# Designing a minibinder against a RiboL-PSP-HEPN domain protein

The target was a RiboL-PSP-HEPN domain-containing protein, and the sequence used may represent just one of its domains. The binding site was largely helical, with some adjoining loop, and mixed aromatic side chains with many charged and polar ones.

Target sequence: MPETKTHQRFRSRAEQLEMYLEAMDAAARVTFNMLGHKEHEGKNVDDALPIKCDNYTRLNHPVSHRSRVYNYCRSKNTLSAIVEVFGFFSEYMRDVLKEIYITNPMAVVGKSNKQLNLTFTDISKFVTLNELHKKMVDDVFRSIEDERSTIKLIDRILKDTGANISSADKGSVLPYLELRHLIIHNNSKVDRAFEDKYGALFSLKAGDKVPSKFNVADTAIEKIIPFIKKVDSEFIRLSLVSAI

Starting binder: SELNAVHNAIEKIPEEEVEETDETFKQKFEKNDKLLQKGIKVYKRELKELKKNGTEKEIKRLKRDYDEFLFKADVTYQMLKLQYKEYQERKAAS

This is the structural model for those sequences.
Amino acid sequence: MPETKTHQRFRSRAEQLEMYLEAMDAAARVTFNMLGHKEHEGKNVDDALPIKCDNYTRLNHPVSHRSRVYNYCRSKNTLSAIVEVFGFFSEYMRDVLKEIYITNPMAVVGKSNKQLNLTFTDISKFVTLNELHKKMVDDVFRSIEDERSTIKLIDRILKDTGANISSADKGSVLPYLELRHLIIHNNSKVDRAFEDKYGALFSLKAGDKVPSKFNVADTAIEKIIPFIKKVDSEFIRLSLVSAI
Amino acid sequence: SELNAVHNAIEKIPEEEVEETDETFKQKFEKNDKLLQKGIKVYKRELKELKKNGTEKEIKRLKRDYDEFLFKADVTYQMLKLQYKEYQERKAAS
């Protein structure tokens, strides 16, 4: 199956993240269950763990407190994975669009109202048209820091290139991409806009905490991987980028 | 799904802001058990439907969601035990 170099990088990182998420969740569950054995009742964690705990000063608490600690660990791992897989998604989209723009700058420029402000000094530094195109690409992507701007740019590029990515395909990933927004910008709280669009899917209402379930993070990764593969395949099919 | 709704409800029990008494803790423990039993019932119903009309991928996802729900019910139970112990300690110290 042909893939771009950029897709290979994304795939490797996403698979590694999924392995990390699984390994850490399994470790947290095993530790929670082990500390719950009757033989450890009344002990502190450092007496119950079968490892040296000298450097784990925050774990020197009674085993009866394990629900507080290990529930937090599972929550943190879950929410971090959702944020990180969005980061890999955004990095892929940014890098593949740079490849398209460098090779085919007019594929996007003809649809853009973006202004390029250059001084005479800037102009004198460009030896080739390719250097100007690189500046144009860099300026477009410098302004993409907001995940919602990234989503809008992706939609526009998919539309402008003619990539055959259905509403259903986009609909399968958008709810999980929007979870990242809540985590980073709304203190992990569901807002009215999210409830209106996706509340039924997650059984969530405005004011609820974003679900910190292993399966939500696992599903986010599971949905994003094949979406990116389909985008990559479409850009290759359209001869906008080169397979390795 | 209805299993997700039950899971979300059980997860919120330790955070409910009610007056701390022996009776309100008893009610929280009973609510946790009631929601656990509801989740088991919901799972069995959803599994039966998916075996008739679903895909292997959908069945696998439901089983993963059920496993996570069962673990959360246990974590919630252990959290309620901890909160009750802390309540008893505060009451004894006053």

The 94-residue binder met this site mainly through helices 1 and 3. All structures and outcomes here were computed from modelled interfaces, and none was measured. Each mutant was compared with the parent sequence, meaning the best design up to that point, and every substitution was in the binder.

## 1. E68A

Binder Glu68, on helix 3, formed a salt bridge with target Arg74, lay against Lys213, Phe214 and Asn215, and hydrogen-bonded to the last two. With alanine there, the mutant ranked far lower, and no reliable binding pose emerged. A methyl group offers neither the reach nor the hydrogen-bond acceptors of glutamate, so an anchor had probably been removed.

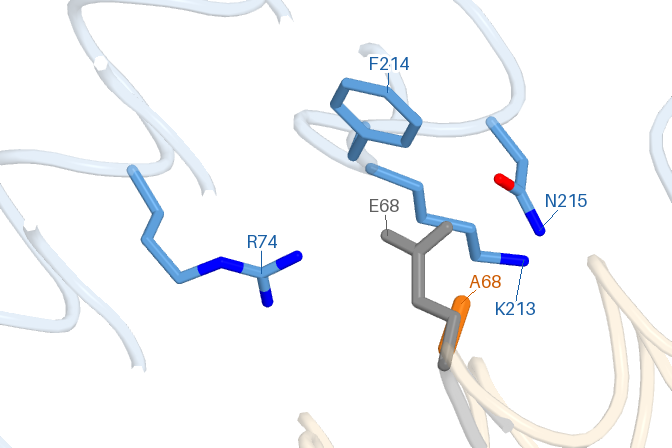
E68A overlaid on the parent pose near target Arg74, Lys213, Phe214 and Asn215, with the old side chain gray, the new one orange and target residues blue. Each close-up shows one of several predicted models, with close polar atoms joined by dashes; a bond that most other predictions lack is treated as absent in the text.

## 2. M79Q

Further along helix 3, binder Met79 rested against target Ser67 and Arg68. Glutamine left the ranking essentially unchanged. It traded that packing for a hydrogen bond to target Asn71, apparently an even exchange, and the parent sequence was kept.

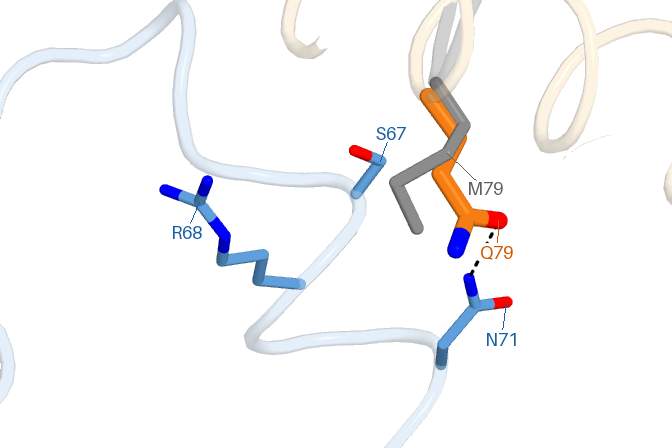
M79Q beside target Ser67, Arg68 and Asn71.

## 3. Q78E

Binder Gln78 lay against target Phe32 and Arg66. Predicted affinity was about the same with glutamate, which was not adopted. The packing survived and a salt bridge to Arg66 appeared, but an exposed ion pair may barely repay the cost of displacing water.

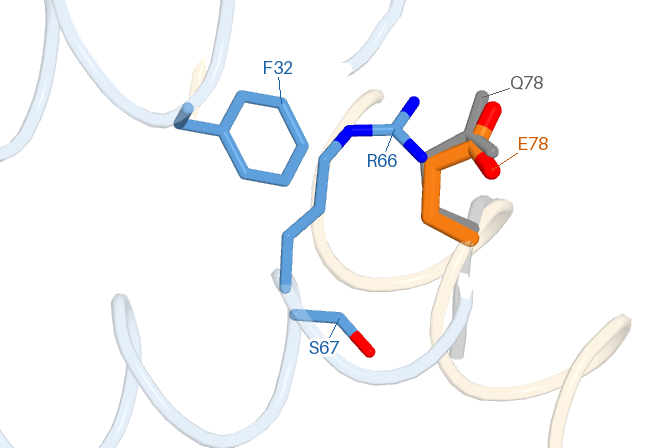
Q78E with target Phe32, Arg66 and Ser67.

## 4. H7Y

On helix 1, binder His7 leaned on target Lys213. The tyrosine mutant came out ahead in the prediction and became the parent sequence. Tyr7 packed against the same lysine, whose hydrogen-bond partner on the binder shifted from Asn8 to Asn4. A larger ring with a polar tip may suit lysine's long, charged side chain.

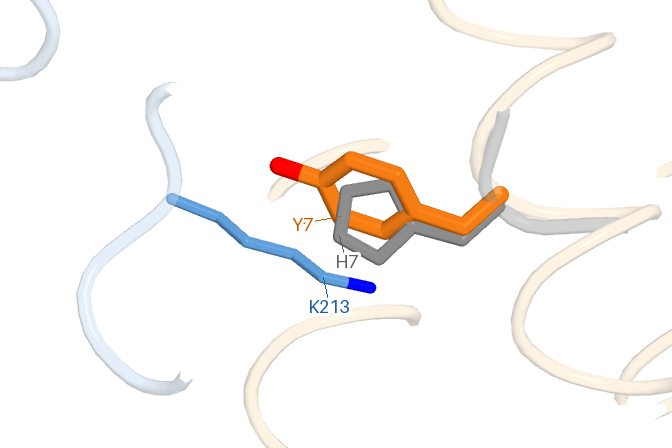
H7Y next to target Lys213.

## 5. F71Q + L82Q

Both positions were hydrophobic contacts on helix 3: binder Phe71 touched target Arg29, Phe32 and Tyr70, while binder Leu82 touched target His65 and Arg68. The calculation strongly disfavored the pair and could not place the binder with confidence. Loss of nonpolar packing was the likely cause, though the two effects could not be separated.

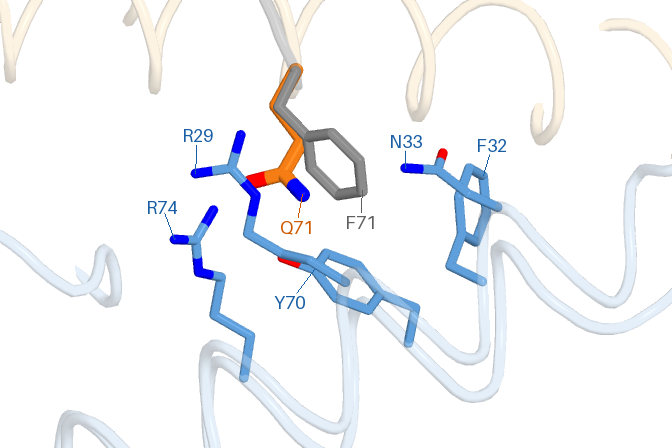
F71Q overlaid on the parent pose among target Arg29, Phe32, Asn33, Tyr70 and Arg74.

## 6. L50F + R64K

Binder Leu50, on helix 2, had no consistent contact with the target. Binder Arg64, on helix 3, packed and hydrogen-bonded with target Asn215 and formed salt bridges with Asp218 and Glu222. This mutant ranked much lower, without a dependable pose. Lysine keeps the charge but lacks arginine's broad hydrogen-bonding group; equally, the bulky phenylalanine could have disturbed the binder's fold.

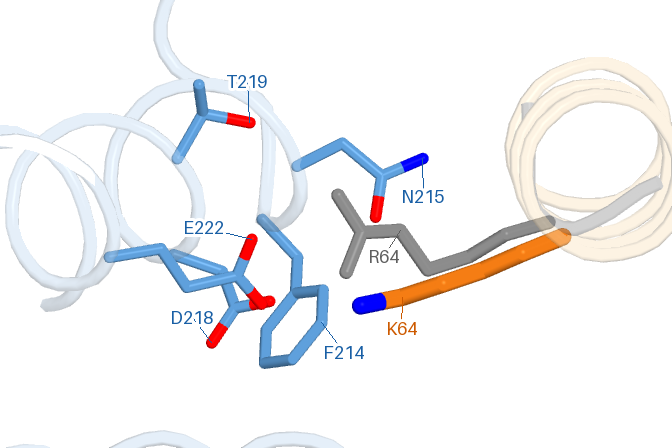
R64K overlaid on the parent pose near target Asn215, Asp218 and Glu222.

## 7. V75Y

Binder Val75, on helix 3, sat against target Phe32, Ser67 and Tyr70. With tyrosine, the modelled interface deteriorated sharply and the binder's placement became uncertain. The ring was probably too large for the space.

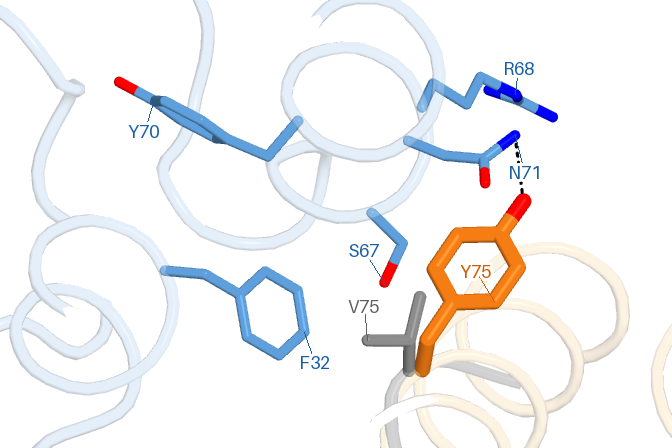
V75Y among target Phe32, Ser67, Tyr70 and Asn71.

## 8. V75A

Alanine replaced the same valine between target Phe32, Ser67 and Tyr70. Predicted affinity was far lower. Ala75 still touched Phe32 and made a backbone hydrogen bond to Ser67, but no longer packed against Ser67 or Tyr70, and binder Phe71 also lost Tyr70. Together with the tyrosine result, this suggested a space closely fitted to valine.

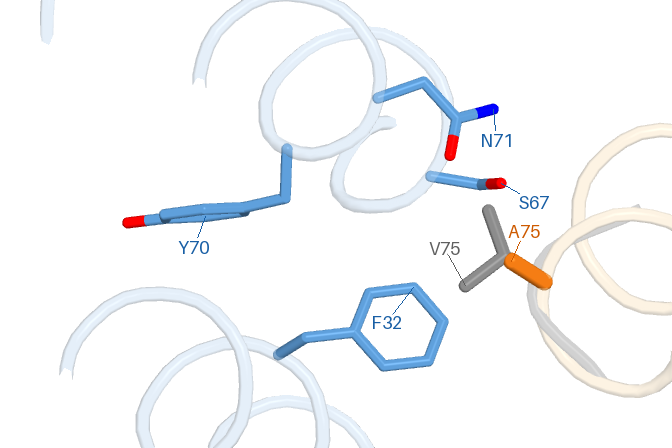
V75A with target Phe32, Ser67, Tyr70 and Asn71.

## 9. K72Q

Binder Lys72, on helix 3, hydrogen-bonded to target Asn71. The calculation favored glutamine, which was carried forward. Gln72 bonded to both Asn71 and target Arg74, although binder Glu68 lost its salt bridge to that arginine. A neutral amide plausibly relieved repulsion between positive charges while serving as both donor and acceptor.

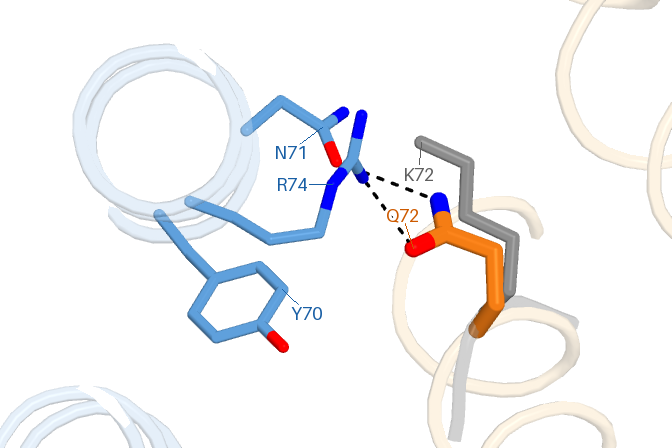
K72Q beside target Tyr70, Asn71 and Arg74.

## 10. S1E + E11D

Binder Ser1 made a backbone hydrogen bond to target Ser203, and binder Glu11, on helix 1, now formed a salt bridge with target Arg74. The mutant ranked level with the parent sequence, which was retained. Glu1 only grazed Ser203, while Asp11 preserved the salt bridge, suggesting that a shorter acid could serve.

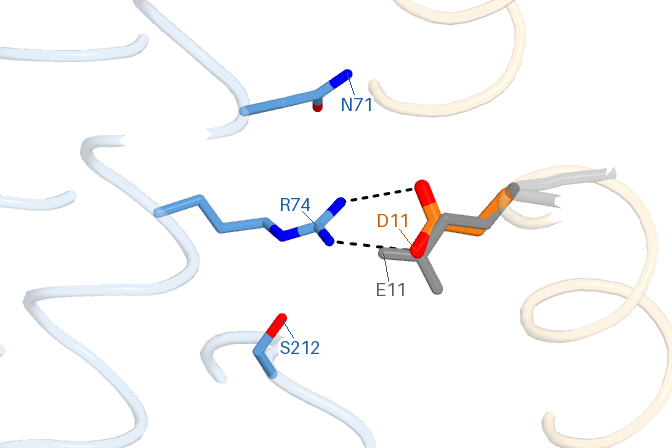
E11D near target Asn71, Arg74 and Ser212.

## 11. F71I + V75L

Binder Phe71 covered target Arg29, Phe32, Asn33 and Tyr70, and binder Val75 met target Phe32, Ser67 and Tyr70. The double mutant came out far behind in the prediction. Ile71 reached only Arg29, whereas Leu75 kept valine's partners and added target Asn71. The lost aromatic packing was a likely cause, but crowding by leucine could also have contributed.

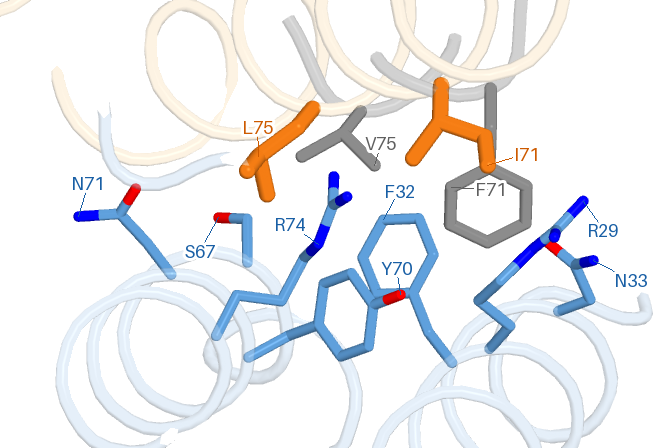
F71I + V75L against target Arg29, Phe32, Asn33, Ser67, Tyr70 and Asn71.

## 12. E11Q

This substitution neutralized binder Glu11, the salt-bridge partner of target Arg74. Predicted affinity was lower. Gln11 hydrogen-bonded to target Ser212 instead, and a few helix 3 contacts disappeared. Since aspartate had been tolerated alongside S1E, charge seemed to matter more than length here.

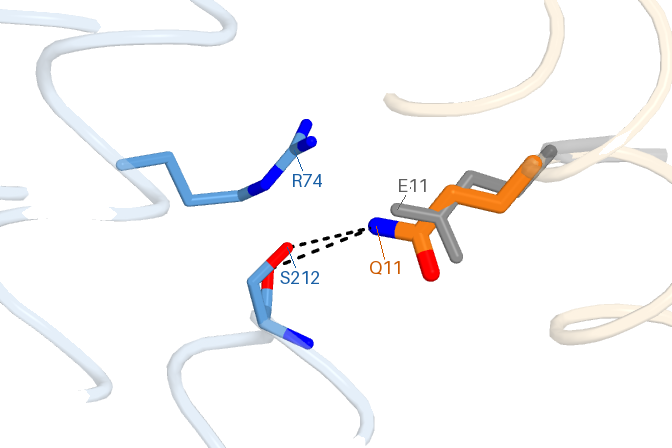
E11Q with target Arg74 and Ser212.

## 13. Y7F

Binder Tyr7 packed against target Lys213, and phenylalanine removed only its hydroxyl. The mutant ranked lower. Phe7 still touched the lysine, while binder Gln72, Val75 and Leu82 each lost a contact. The hydroxyl appeared useful, but it had made no steady hydrogen bond in the parent sequence, so the contacts did not show why.

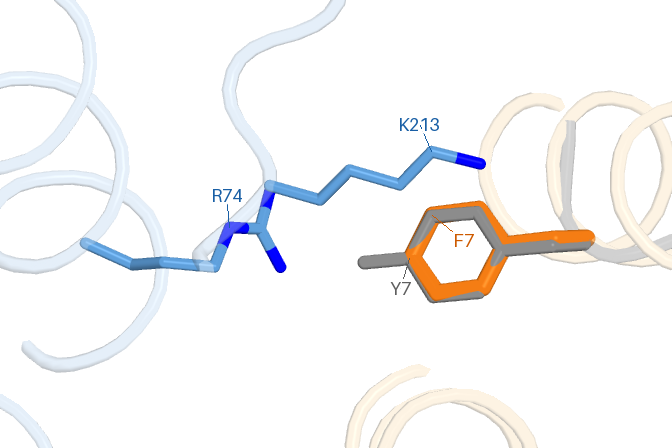
Y7F near target Arg74 and Lys213.

## 14. D74E + M79D

On helix 3, binder Asp74 only brushed target Phe32. Binder Met79 packed against target Ser67 and Arg68, with a backbone hydrogen bond to the serine. The modelled interface improved, and both substitutions entered the parent sequence. Glu74 packed against Phe32, while Asp79 kept the backbone bond and formed a salt bridge with Arg68. Longer reach, better charge matching or both could explain the gain.

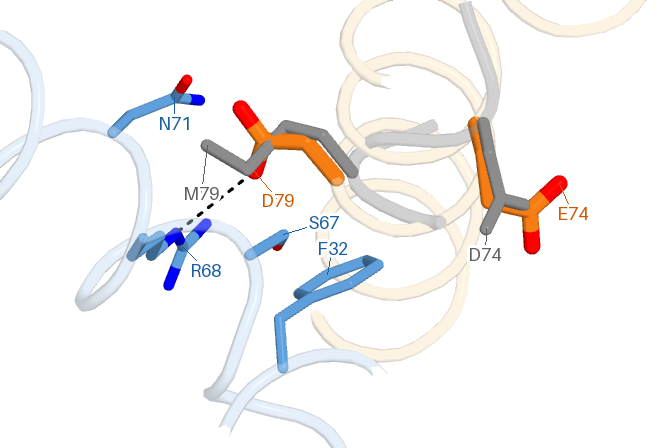
D74E + M79D with target Phe32, Ser67, Arg68 and Asn71.

## 15. Q72E + E86D

Binder Gln72 hydrogen-bonded to target Asn71 and Arg74, and binder Glu86, late in helix 3, paired with target Arg68. The calculation heavily disfavored this mutant. Asp86 kept its salt bridge, and Glu72 gained one with Arg74 and contacted target Tyr70, but no longer bonded to Asn71. Meanwhile, binder Glu68 stopped packing against target Lys213 and Phe214. Another acid so near Glu68 may have unsettled it, though neither substitution was tested alone.

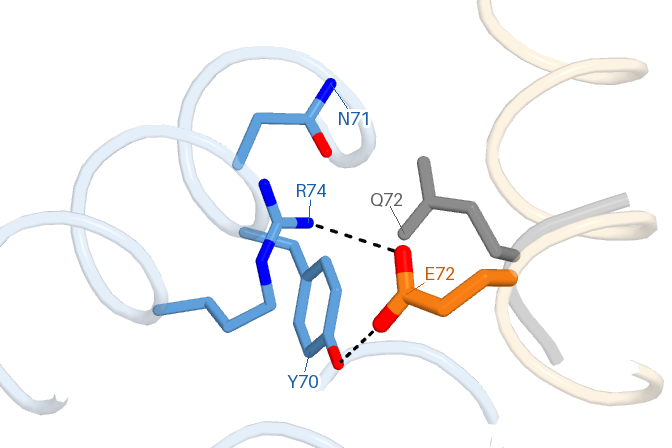
Q72E beside target Tyr70, Asn71 and Arg74.

## 16. E68W + Q78E

Binder Glu68 nestled against target Lys213, Phe214 and Asn215, accepting backbone hydrogen bonds from the last two, while binder Gln78 touched target Phe32 and Arg66. Predicted affinity dropped steeply. Trp68 packed against target Asp25 and Phe214 but made none of those hydrogen bonds, and Glu78 again paired with Arg66. Because Q78E alone had made little difference in an earlier parent sequence, tryptophan was the probable cause. Like alanine, it could not replace the carboxylate.

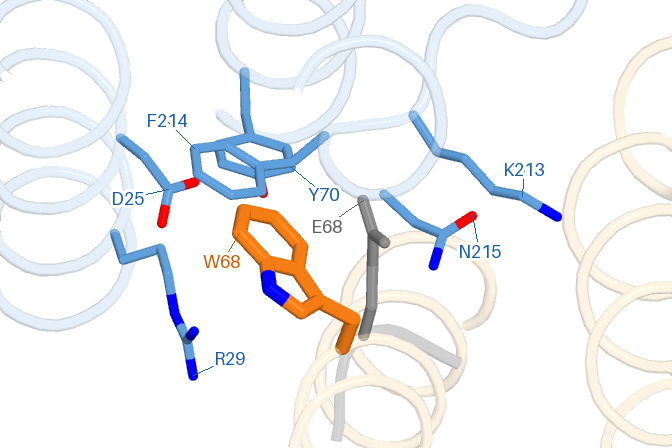
E68W among target Asp25, Arg29, Lys213, Phe214 and Asn215.

## 17. E74K

Binder Glu74 lay against target Phe32, and lysine reversed its charge. The ranking hardly moved, so glutamate stayed. Lys74 maintained the packing and added a hydrogen bond to target Asn33, suggesting that reach mattered more than charge at this position.

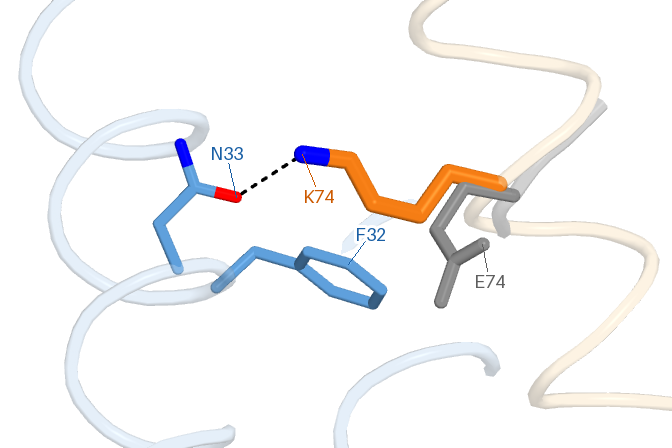
E74K next to target Phe32 and Asn33.

## The final design

The best design carried H7Y + K72Q + D74E + M79D. It ranked far higher than the starting binder, and its interface was predicted with confidence.

Final binder: SELNAVYNAIEKIPEEEVEETDETFKQKFEKNDKLLQKGIKVYKRELKELKKNGTEKEIKRLKRDYDEFLFQAEVTYQDLKLQYKEYQERKAAS

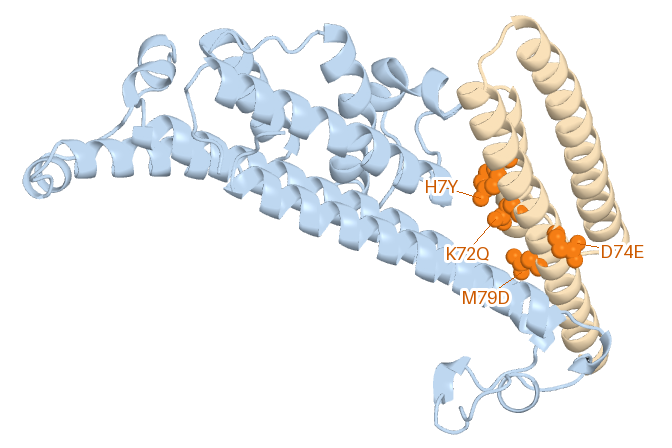
The final complex, with the target pale blue, the binder pale orange and side chains that differ from the start shown as orange spheres.

## What this target wants from a binder

The predictions favored a closely fitted core on binder helix 3. Glu68 supplied a carboxylate for the backbone of target Phe214 and Asn215, and Val75 filled the space beside target Phe32, Ser67 and Tyr70. Binder Phe71 spread an aromatic ring over the adjoining surface, while Arg64 engaged target Asn215 and Asp218. These two, like binder Leu82, looked worth keeping, although they were changed only in double mutants.

Around that core, the calculation preferred tyrosine at binder position 7 against target Lys213, an acid at 11 facing target Arg74, and a neutral amide at 72. It also favored binder Glu74 together with Asp79, the latter pairing with target Arg68. Binder positions 74, 78 and 79 each tolerated some variation.

The predictions argued against losing the carboxylate at binder position 68, resizing Val75, removing the hydroxyl of Tyr7 or neutralizing Glu11. Added salt bridges did not reliably raise predicted affinity, and the mutants that gained one while disturbing the core ranked far lower.